The binder covers a surface of phosphoadenosine-phosphosulfate reductase formed by loops and helices, where exposed hydrophobic side chains lie among charged ones. All structures and binding effects described here are computed predictions, not measurements.

Target sequence: MSIAEDLQQKIDRAIIRLKNFEPEEGYYLAFSGGKDSQCIYHLAKRGNVKFDAHYSVTSVDPPEVVRFIKRQYPDVIFNYPRDKDGNRVTMWNLIQRNSTPPTRLVRYCCRALKENGGVGRVVVTGVRWAESVRRAANQDLLQIRGKPRSSQKLADAMGLEYQITKFNSIVLNDDNDISRRFVEQCYRTCKVMVNPIIDWTDDDVWTYLNDVEDVRHCELYDRG

Starting design, an 88-residue, three-helix minibinder: SSPEEIRERTKKLFEEFDELLYEWQEMVVKWDGDISDEKLEKMKELIEKLAKIVKKLKKTLSPEVVQLLRALIRQMRRDYEYIKRENQ

Structure prediction before any mutation:
Amino acid sequence: MSIAEDLQQKIDRAIIRLKNFEPEEGYYLAFSGGKDSQCIYHLAKRGNVKFDAHYSVTSVDPPEVVRFIKRQYPDVIFNYPRDKDGNRVTMWNLIQRNSTPPTRLVRYCCRALKENGGVGRVVVTGVRWAESVRRAANQDLLQIRGKPRSSQKLADAMGLEYQITKFNSIVLNDDNDISRRFVEQCYRTCKVMVNPIIDWTDDDVWTYLNDVEDVRHCELYDRG
Amino acid sequence: SSPEEIRERTKKLFEEFDELLYEWQEMVVKWDGDISDEKLEKMKELIEKLAKIVKKLKKTLSPEVVQLLRALIRQMRRDYEYIKRENQ
């Protein structure tokens, strides 16, 4: 009985979002072992939506995260990302292909590898506006990457309101039958991401995990 | 040495680096709190081999890229020490 009514409304809304966009084969759920990915995992379970959860192996994966996932979320599938030719996608491949080295190599490579997972699937992520000003400006409930002219033409034909980000992705906040049909037509040829907790705060995430689900978190959160 | 020979040598060093890093990734992903002394020694050997490759690449890469590679090696050493400590 310690759940605020505000959080319960956000939980209910996140589950409605997950059900609205649920594909026939289920979601590709992006699972990093972090608090946000735990939230979407448990929300998907609570909403009884179909999914398979995936951890993308990066260049330097913390052993604390690996052990946590294996013990607490044993159904999470560990993927080694590969390109369209079947070659490994490593930190050095990314540096060689981009001509400008990143300022934070590990962080940049991890993000790029995670964002390339789930091709041909509807992807669920734990992205939230509260994480940064950049997220608040460039992310929404739905994000569509790839073939921006084709996707934009379809969205216009269906009467959807959307924004185009500086990275040539389409974002929109609608969770209705029209947006569901739009996703159904796009996800085979574009990368489609659904961000069901887009409007959650850090407090919402921790309260949900601690008080509603009562689950353990990765030990890295307890360090300095 | 010609510019082409330097570029080819650098490419081979990166390819060796990638193979060793992949081997490291696999060992970390397989670890579930228990690892043999033989495998621990292999992890230490991988770090040492990668560090040697970074020293060779220092002559041909920008200081910014070299600094990032050294930070990666430092993180691998921290992860090695964590695994070693938790295994006991």

Helices 1 and 3 of the binder face the target. Each candidate is made from, and compared with, the template, meaning the best design so far. Residues belong to the binder unless marked as the target's.

## Candidate 1

In F17L/L21E/I83T, the original Phe17 has no lasting contact, Leu21 grazes target Ser59 and Met91, and Ile83 rests on target Pro63. With these substitutions, the complex is predicted to hold about as before, and the template stays. Glu21 meets target Ser59 and Trp92, Thr83 leaves the proline, and the binder shifts, so gains may offset losses.

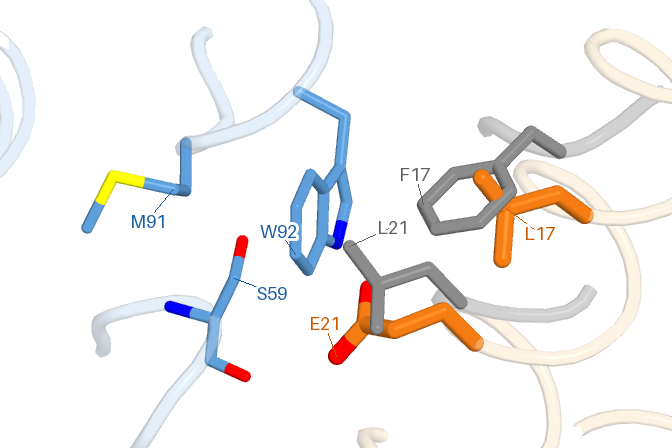
L21E and F17L near target Ser59, Met91 and Trp92, with old side chains gray, new ones orange and target residues blue. The close-ups each come from a single predicted structure, whose polar contacts are dashed; the text follows the consensus of the predictions, so the two can differ.

## Candidate 2

L68E/L72M replaces leucines lying against target Leu105 and Val60, respectively. The variant is expected to bind better and becomes the template. Glu68 lies against target Arg104 and Val106 and hydrogen-bonds to the backbone of target Leu105 and Val106, while Met72 still covers target Val60. Unlike leucine, a carboxylate can accept bonds from backbone amides, a plausible benefit, although neither substitution is tested alone.

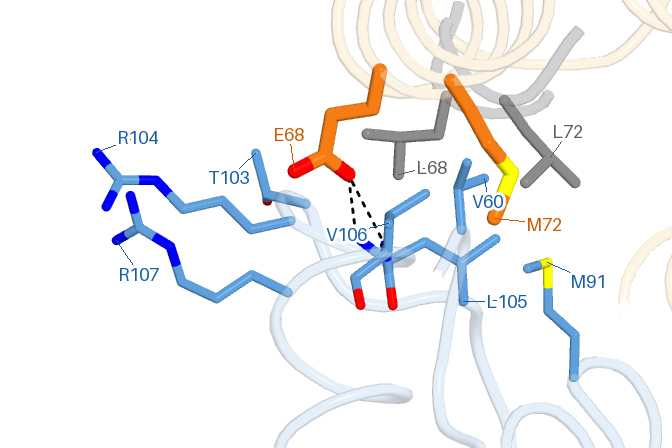
L68E/L72M beside target Val60, Arg104, Leu105 and Val106.

## Candidate 3

E64H/E86Q alters Glu64, which brushes target Thr103, and Glu86, which forms a salt bridge with target Arg67. If the pair is introduced, predicted binding stays about the same, so the template stands. His64 remains peripheral, and Gln86 hydrogen-bonds to the arginine, perhaps compensating for the lost charge pair.

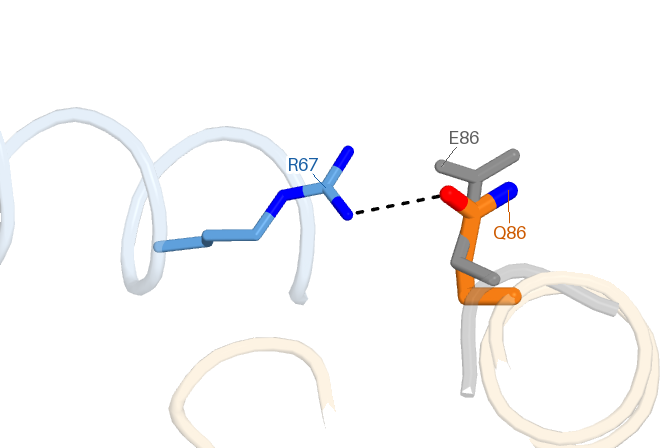
E86Q beside target Arg67.

## Candidate 4

Y22F/K30A changes Tyr22, set against target Tyr80 and Arg88, and Lys30, which just reaches target Lys70. The pair seems favorable to modelled binding and is carried forward. Phe22 contacts target Arg88 and Thr90, and the Ala30 backbone hydrogen-bonds to target Lys70. Target Arg88 also gains a hydrogen bond with Gln25 and a salt bridge with Glu26. Removing the hydroxyl may let these polar partners settle, though either substitution could be responsible.

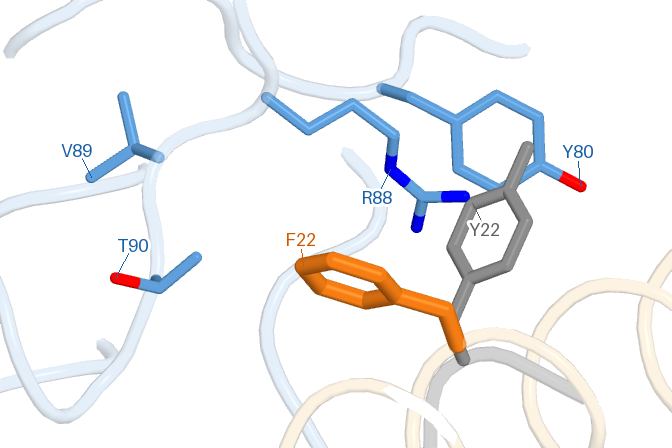
Y22F among target Tyr80, Arg88 and Thr90.

## Candidate 5

W31L/L69Y replaces Trp31, a loop residue covering target Pro63 and Arg67, and Leu69, which skims target Met91, Leu105 and Val106. Owing to these changes, the modelled complex weakens, and both are dropped. Neither new side chain makes more than glancing contact, and backbone hydrogen bonds to target Lys70 and Arg71 disappear. The broad indole may be needed to seat this binder loop.

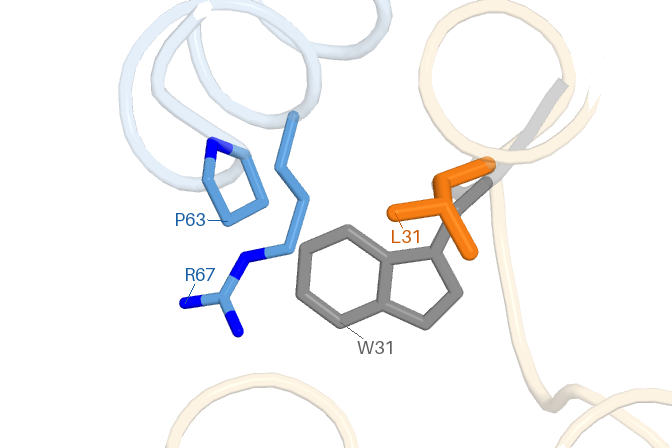
W31L beside target Pro63 and Arg67.

## Candidate 6

F14A/E68K alters Phe14, nestled among target Met91, Trp92, Ile95 and Leu105, and Glu68, bonded to the target backbone. The variant is predicted to bind less well and is set aside. Ala14 reaches only target Trp92, and Lys68 merely grazes target Pro102. Both probably contribute: alanine covers little hydrophobic surface, and the lysine side chain cannot accept bonds from backbone amides.

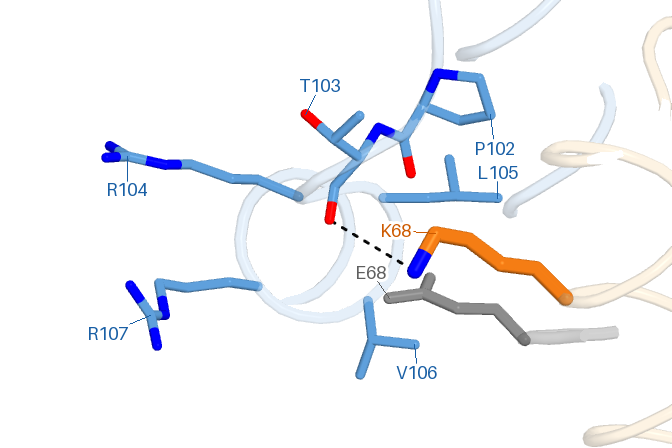
E68K along the target segment from Pro102 to Arg107.

## Candidate 7

L21A/R78T shortens Leu21, in light contact with target Ser59 and Met91, and Arg78, which has no stable target partner here. If both are introduced, computed binding weakens greatly, so the template is retained. Ala21, Phe17 and Asp18 now meet target Trp92, while Lys11 loses it and Phe14 leaves target Met91 and Leu105. Helix 1 may repack unfavorably around the small alanine, but the contacts do not clearly explain so large a loss.

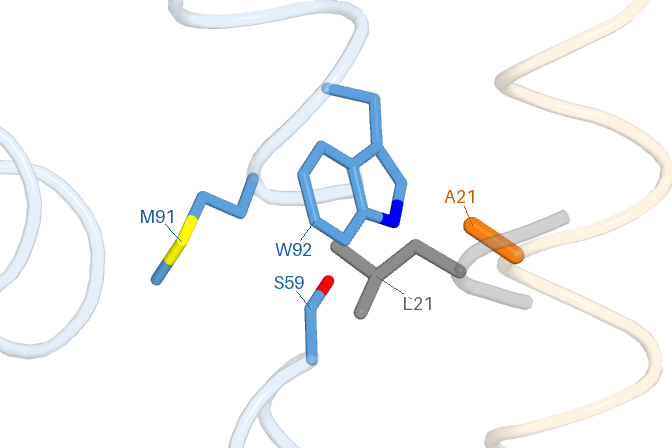
L21A near target Ser59, Met91 and Trp92.

## Candidate 8

V28L/V29Y enlarges Val28, on target Pro63, and Val29, which touches target Phe78 and bonds through its backbone to target Lys70. The pair appears unfavorable to predicted binding and is not kept. Leu28 holds its contact, and Tyr29 adds extensive packing and hydrogen bonds to target Thr58 and Asp61. However, Phe14, Gln25 and Ala30 lose contacts, suggesting that the added bulk disturbs the fit elsewhere.

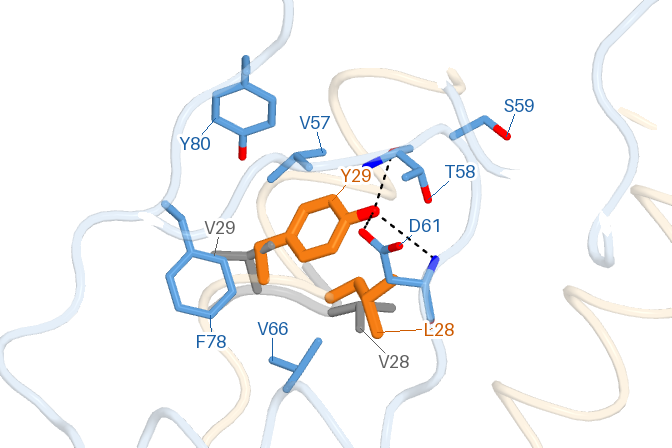
V28L/V29Y near target Val57, Thr58, Asp61, Phe78 and Tyr80.

## Candidate 9

F14L/F22N removes the rings of Phe14, in the hydrophobic patch around target Met91, and Phe22, on target Arg88 and Thr90. As a result, the predicted complex weakens sharply, and the candidate is discarded. Leu14 retains only target Trp92, Asn22 scarcely reaches its neighbors, and the binder shifts. The two rings may together hold helix 1 in place.

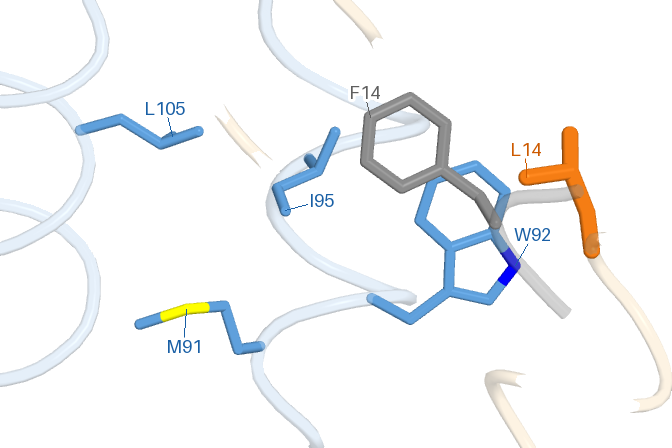
F14L among target Met91, Trp92, Ile95 and Leu105.

## Candidate 10

V65I/Q75E/D79S changes Val65 on target Leu105, Gln75 on target Val60, and Asp79 on target Pro63, close to target Glu64. This variant is expected to bind better and becomes the template. All three new residues keep their packing partners, and Ser79 removes a negative charge near the target glutamate. Reduced repulsion and fuller packing by isoleucine are both plausible causes, but cannot be separated.

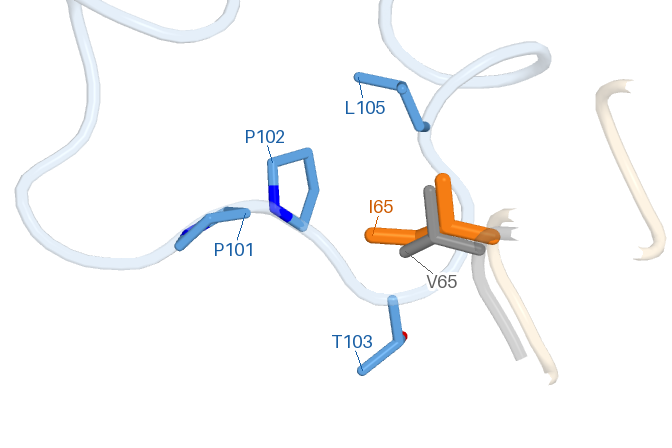
V65I near target Pro102, Thr103 and Leu105.

## Candidate 11

K11R/F14M replaces Lys11, on target Trp92, and Phe14, in the adjoining hydrophobic patch. If both are introduced, modelled binding changes little, and neither is kept. Arg11 keeps the tryptophan contact, Met14 covers target Met91 and Trp92, and Ile65 picks up target Ile95. Long, flexible methionine may stand in for the ring by still reaching target Met91.

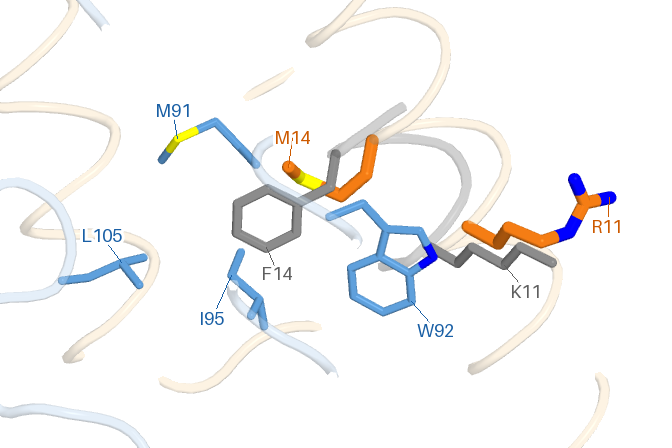
K11R/F14M beside target Met91, Trp92, Ile95 and Leu105.

## Candidate 12

E26D/Y82F alters Glu26, which touches target Tyr80 and pairs with target Arg88, and Tyr82, which covers target Pro63 and Glu64 and hydrogen-bonds to target Arg67. The pair seems inconsequential for predicted binding, and the template stays. Asp26 preserves the salt bridge and hydrogen-bonds to target Tyr80. Phe82 preserves the ring packing, so the hydroxyl looks dispensable.

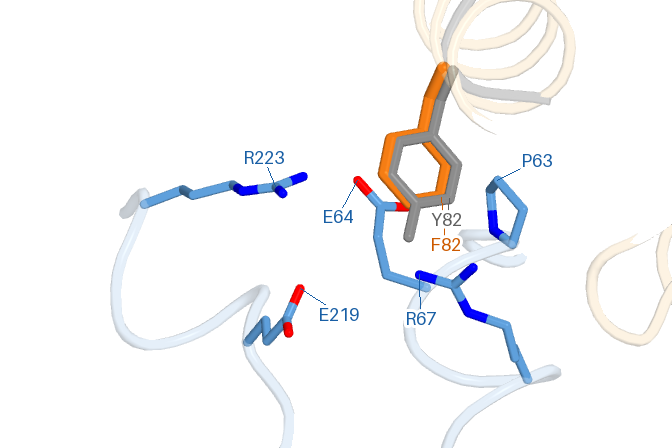
Y82F near target Pro63, Glu64 and Arg67.

## Candidate 13

D34G/S62P changes two loop residues without persistent target contacts. The computed complex holds as before, leaving the template in place. Gly34 and Pro62 also stay clear of the target, which probably explains the tolerance.

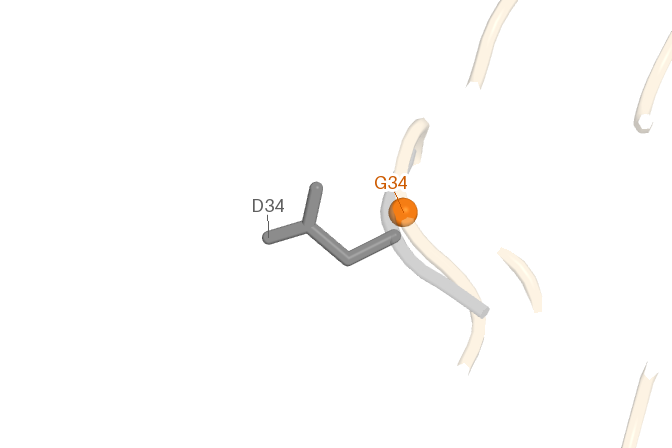
D34G, with no target residue close enough to draw.

## Candidate 14

K11R/E41A/A71S replaces Lys11, on target Trp92, together with Glu41 and Ala71, which lack steady target partners. The variant is predicted to bind about equally well and is not adopted. Ala41 and Ser71 add no contacts, and Arg11 rests on the tryptophan, presumably much as lysine does.

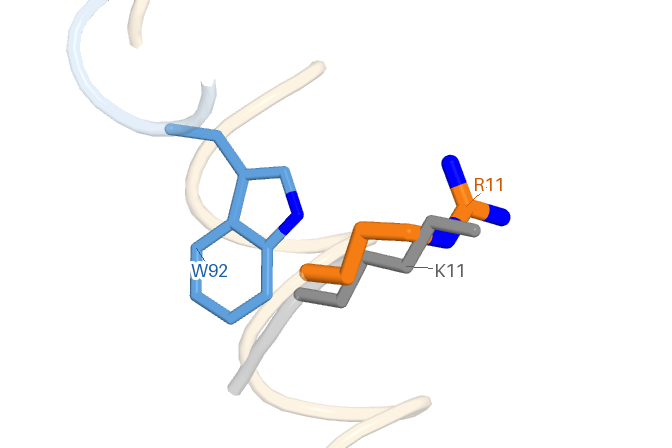
K11R beside target Trp92.

## Candidate 15

A30R/R78M changes Ala30, which in this template only brushes target Lys70, and Arg78, which now forms a salt bridge with target Glu64. If the pair is introduced, predicted binding falls steeply, so it is rejected. Arg30 gains nothing, Met78 loses the bridge, and the Glu26 bridge to target Arg88 also breaks. Lost charge pairing and a new positive charge near target Lys70 may both contribute.

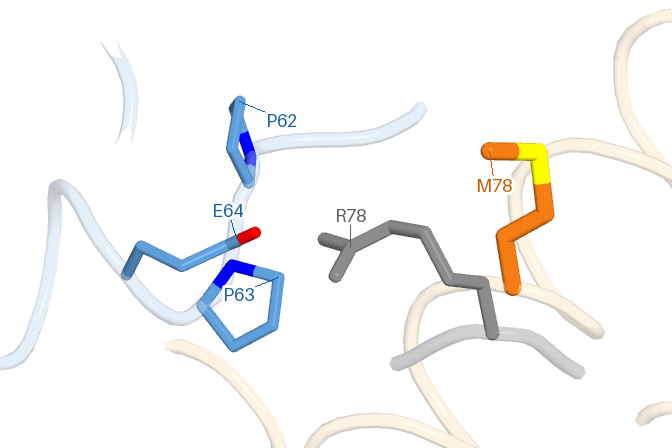
R78M near target Pro62, Pro63 and Glu64.

## Candidate 16

K12R/K55E replaces lysines on helices 1 and 2 that do not engage the target. The pair appears neutral for modelled binding and is not carried forward. Neither new residue makes a lasting contact, which is probably why even a charge reversal is tolerated.

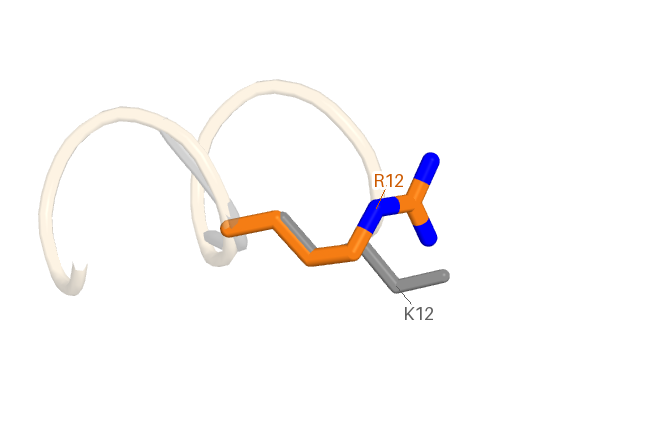
K12R, with no target residue near enough to show.

## Final design

Candidate 10 is the best overall. It carries Y22F/K30A/V65I/L68E/L72M/Q75E/D79S and is predicted to bind far better than the starting design, with a confidently modelled interface.

Final sequence: SSPEEIRERTKKLFEEFDELLFEWQEMVVAWDGDISDEKLEKMKELIEKLAKIVKKLKKTLSPEIVQELRAMIREMRRSYEYIKRENQ

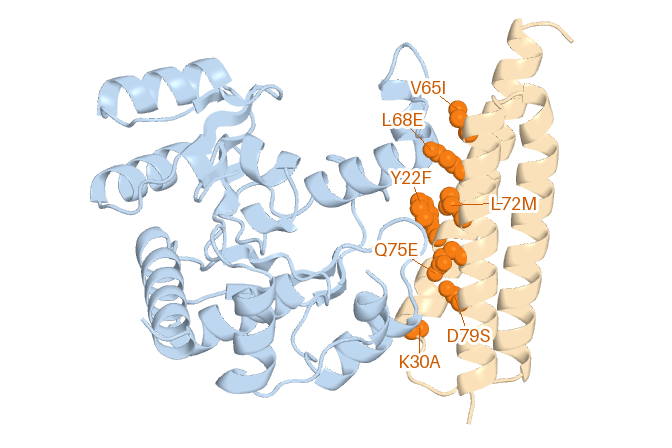
The final complex, with the target pale blue, the binder pale orange and side chains that differ from the start as orange spheres.

Because substitutions come in groups, preferences at single positions are inferences. The predictions favor large hydrophobic side chains along helix 1 and the loop after it: phenylalanine or methionine at 14 against target Met91 and Trp92, phenylalanine at 22 against target Arg88 and Thr90, and tryptophan at 31 over target Pro63 and Arg67. Between them, Asp18 and Gln25 bond to the target backbone, and either acidic residue at 26 pairs with target Arg88.

On helix 3, they favor glutamate at 68 for the backbone of target Leu105 and Val106, flanked by hydrophobic Ile65 and Met72. Near target Glu64, they favor arginine at 78, a small neutral residue at 79 and an aromatic ring at 82.

The predictions argue against alanine or leucine at 14, alanine at 21, asparagine at 22, leucine at 31, lysine at 68 and loss of Arg78. Extra bulk at 28 to 30 or at 69 is also disfavored, even where it adds local contacts.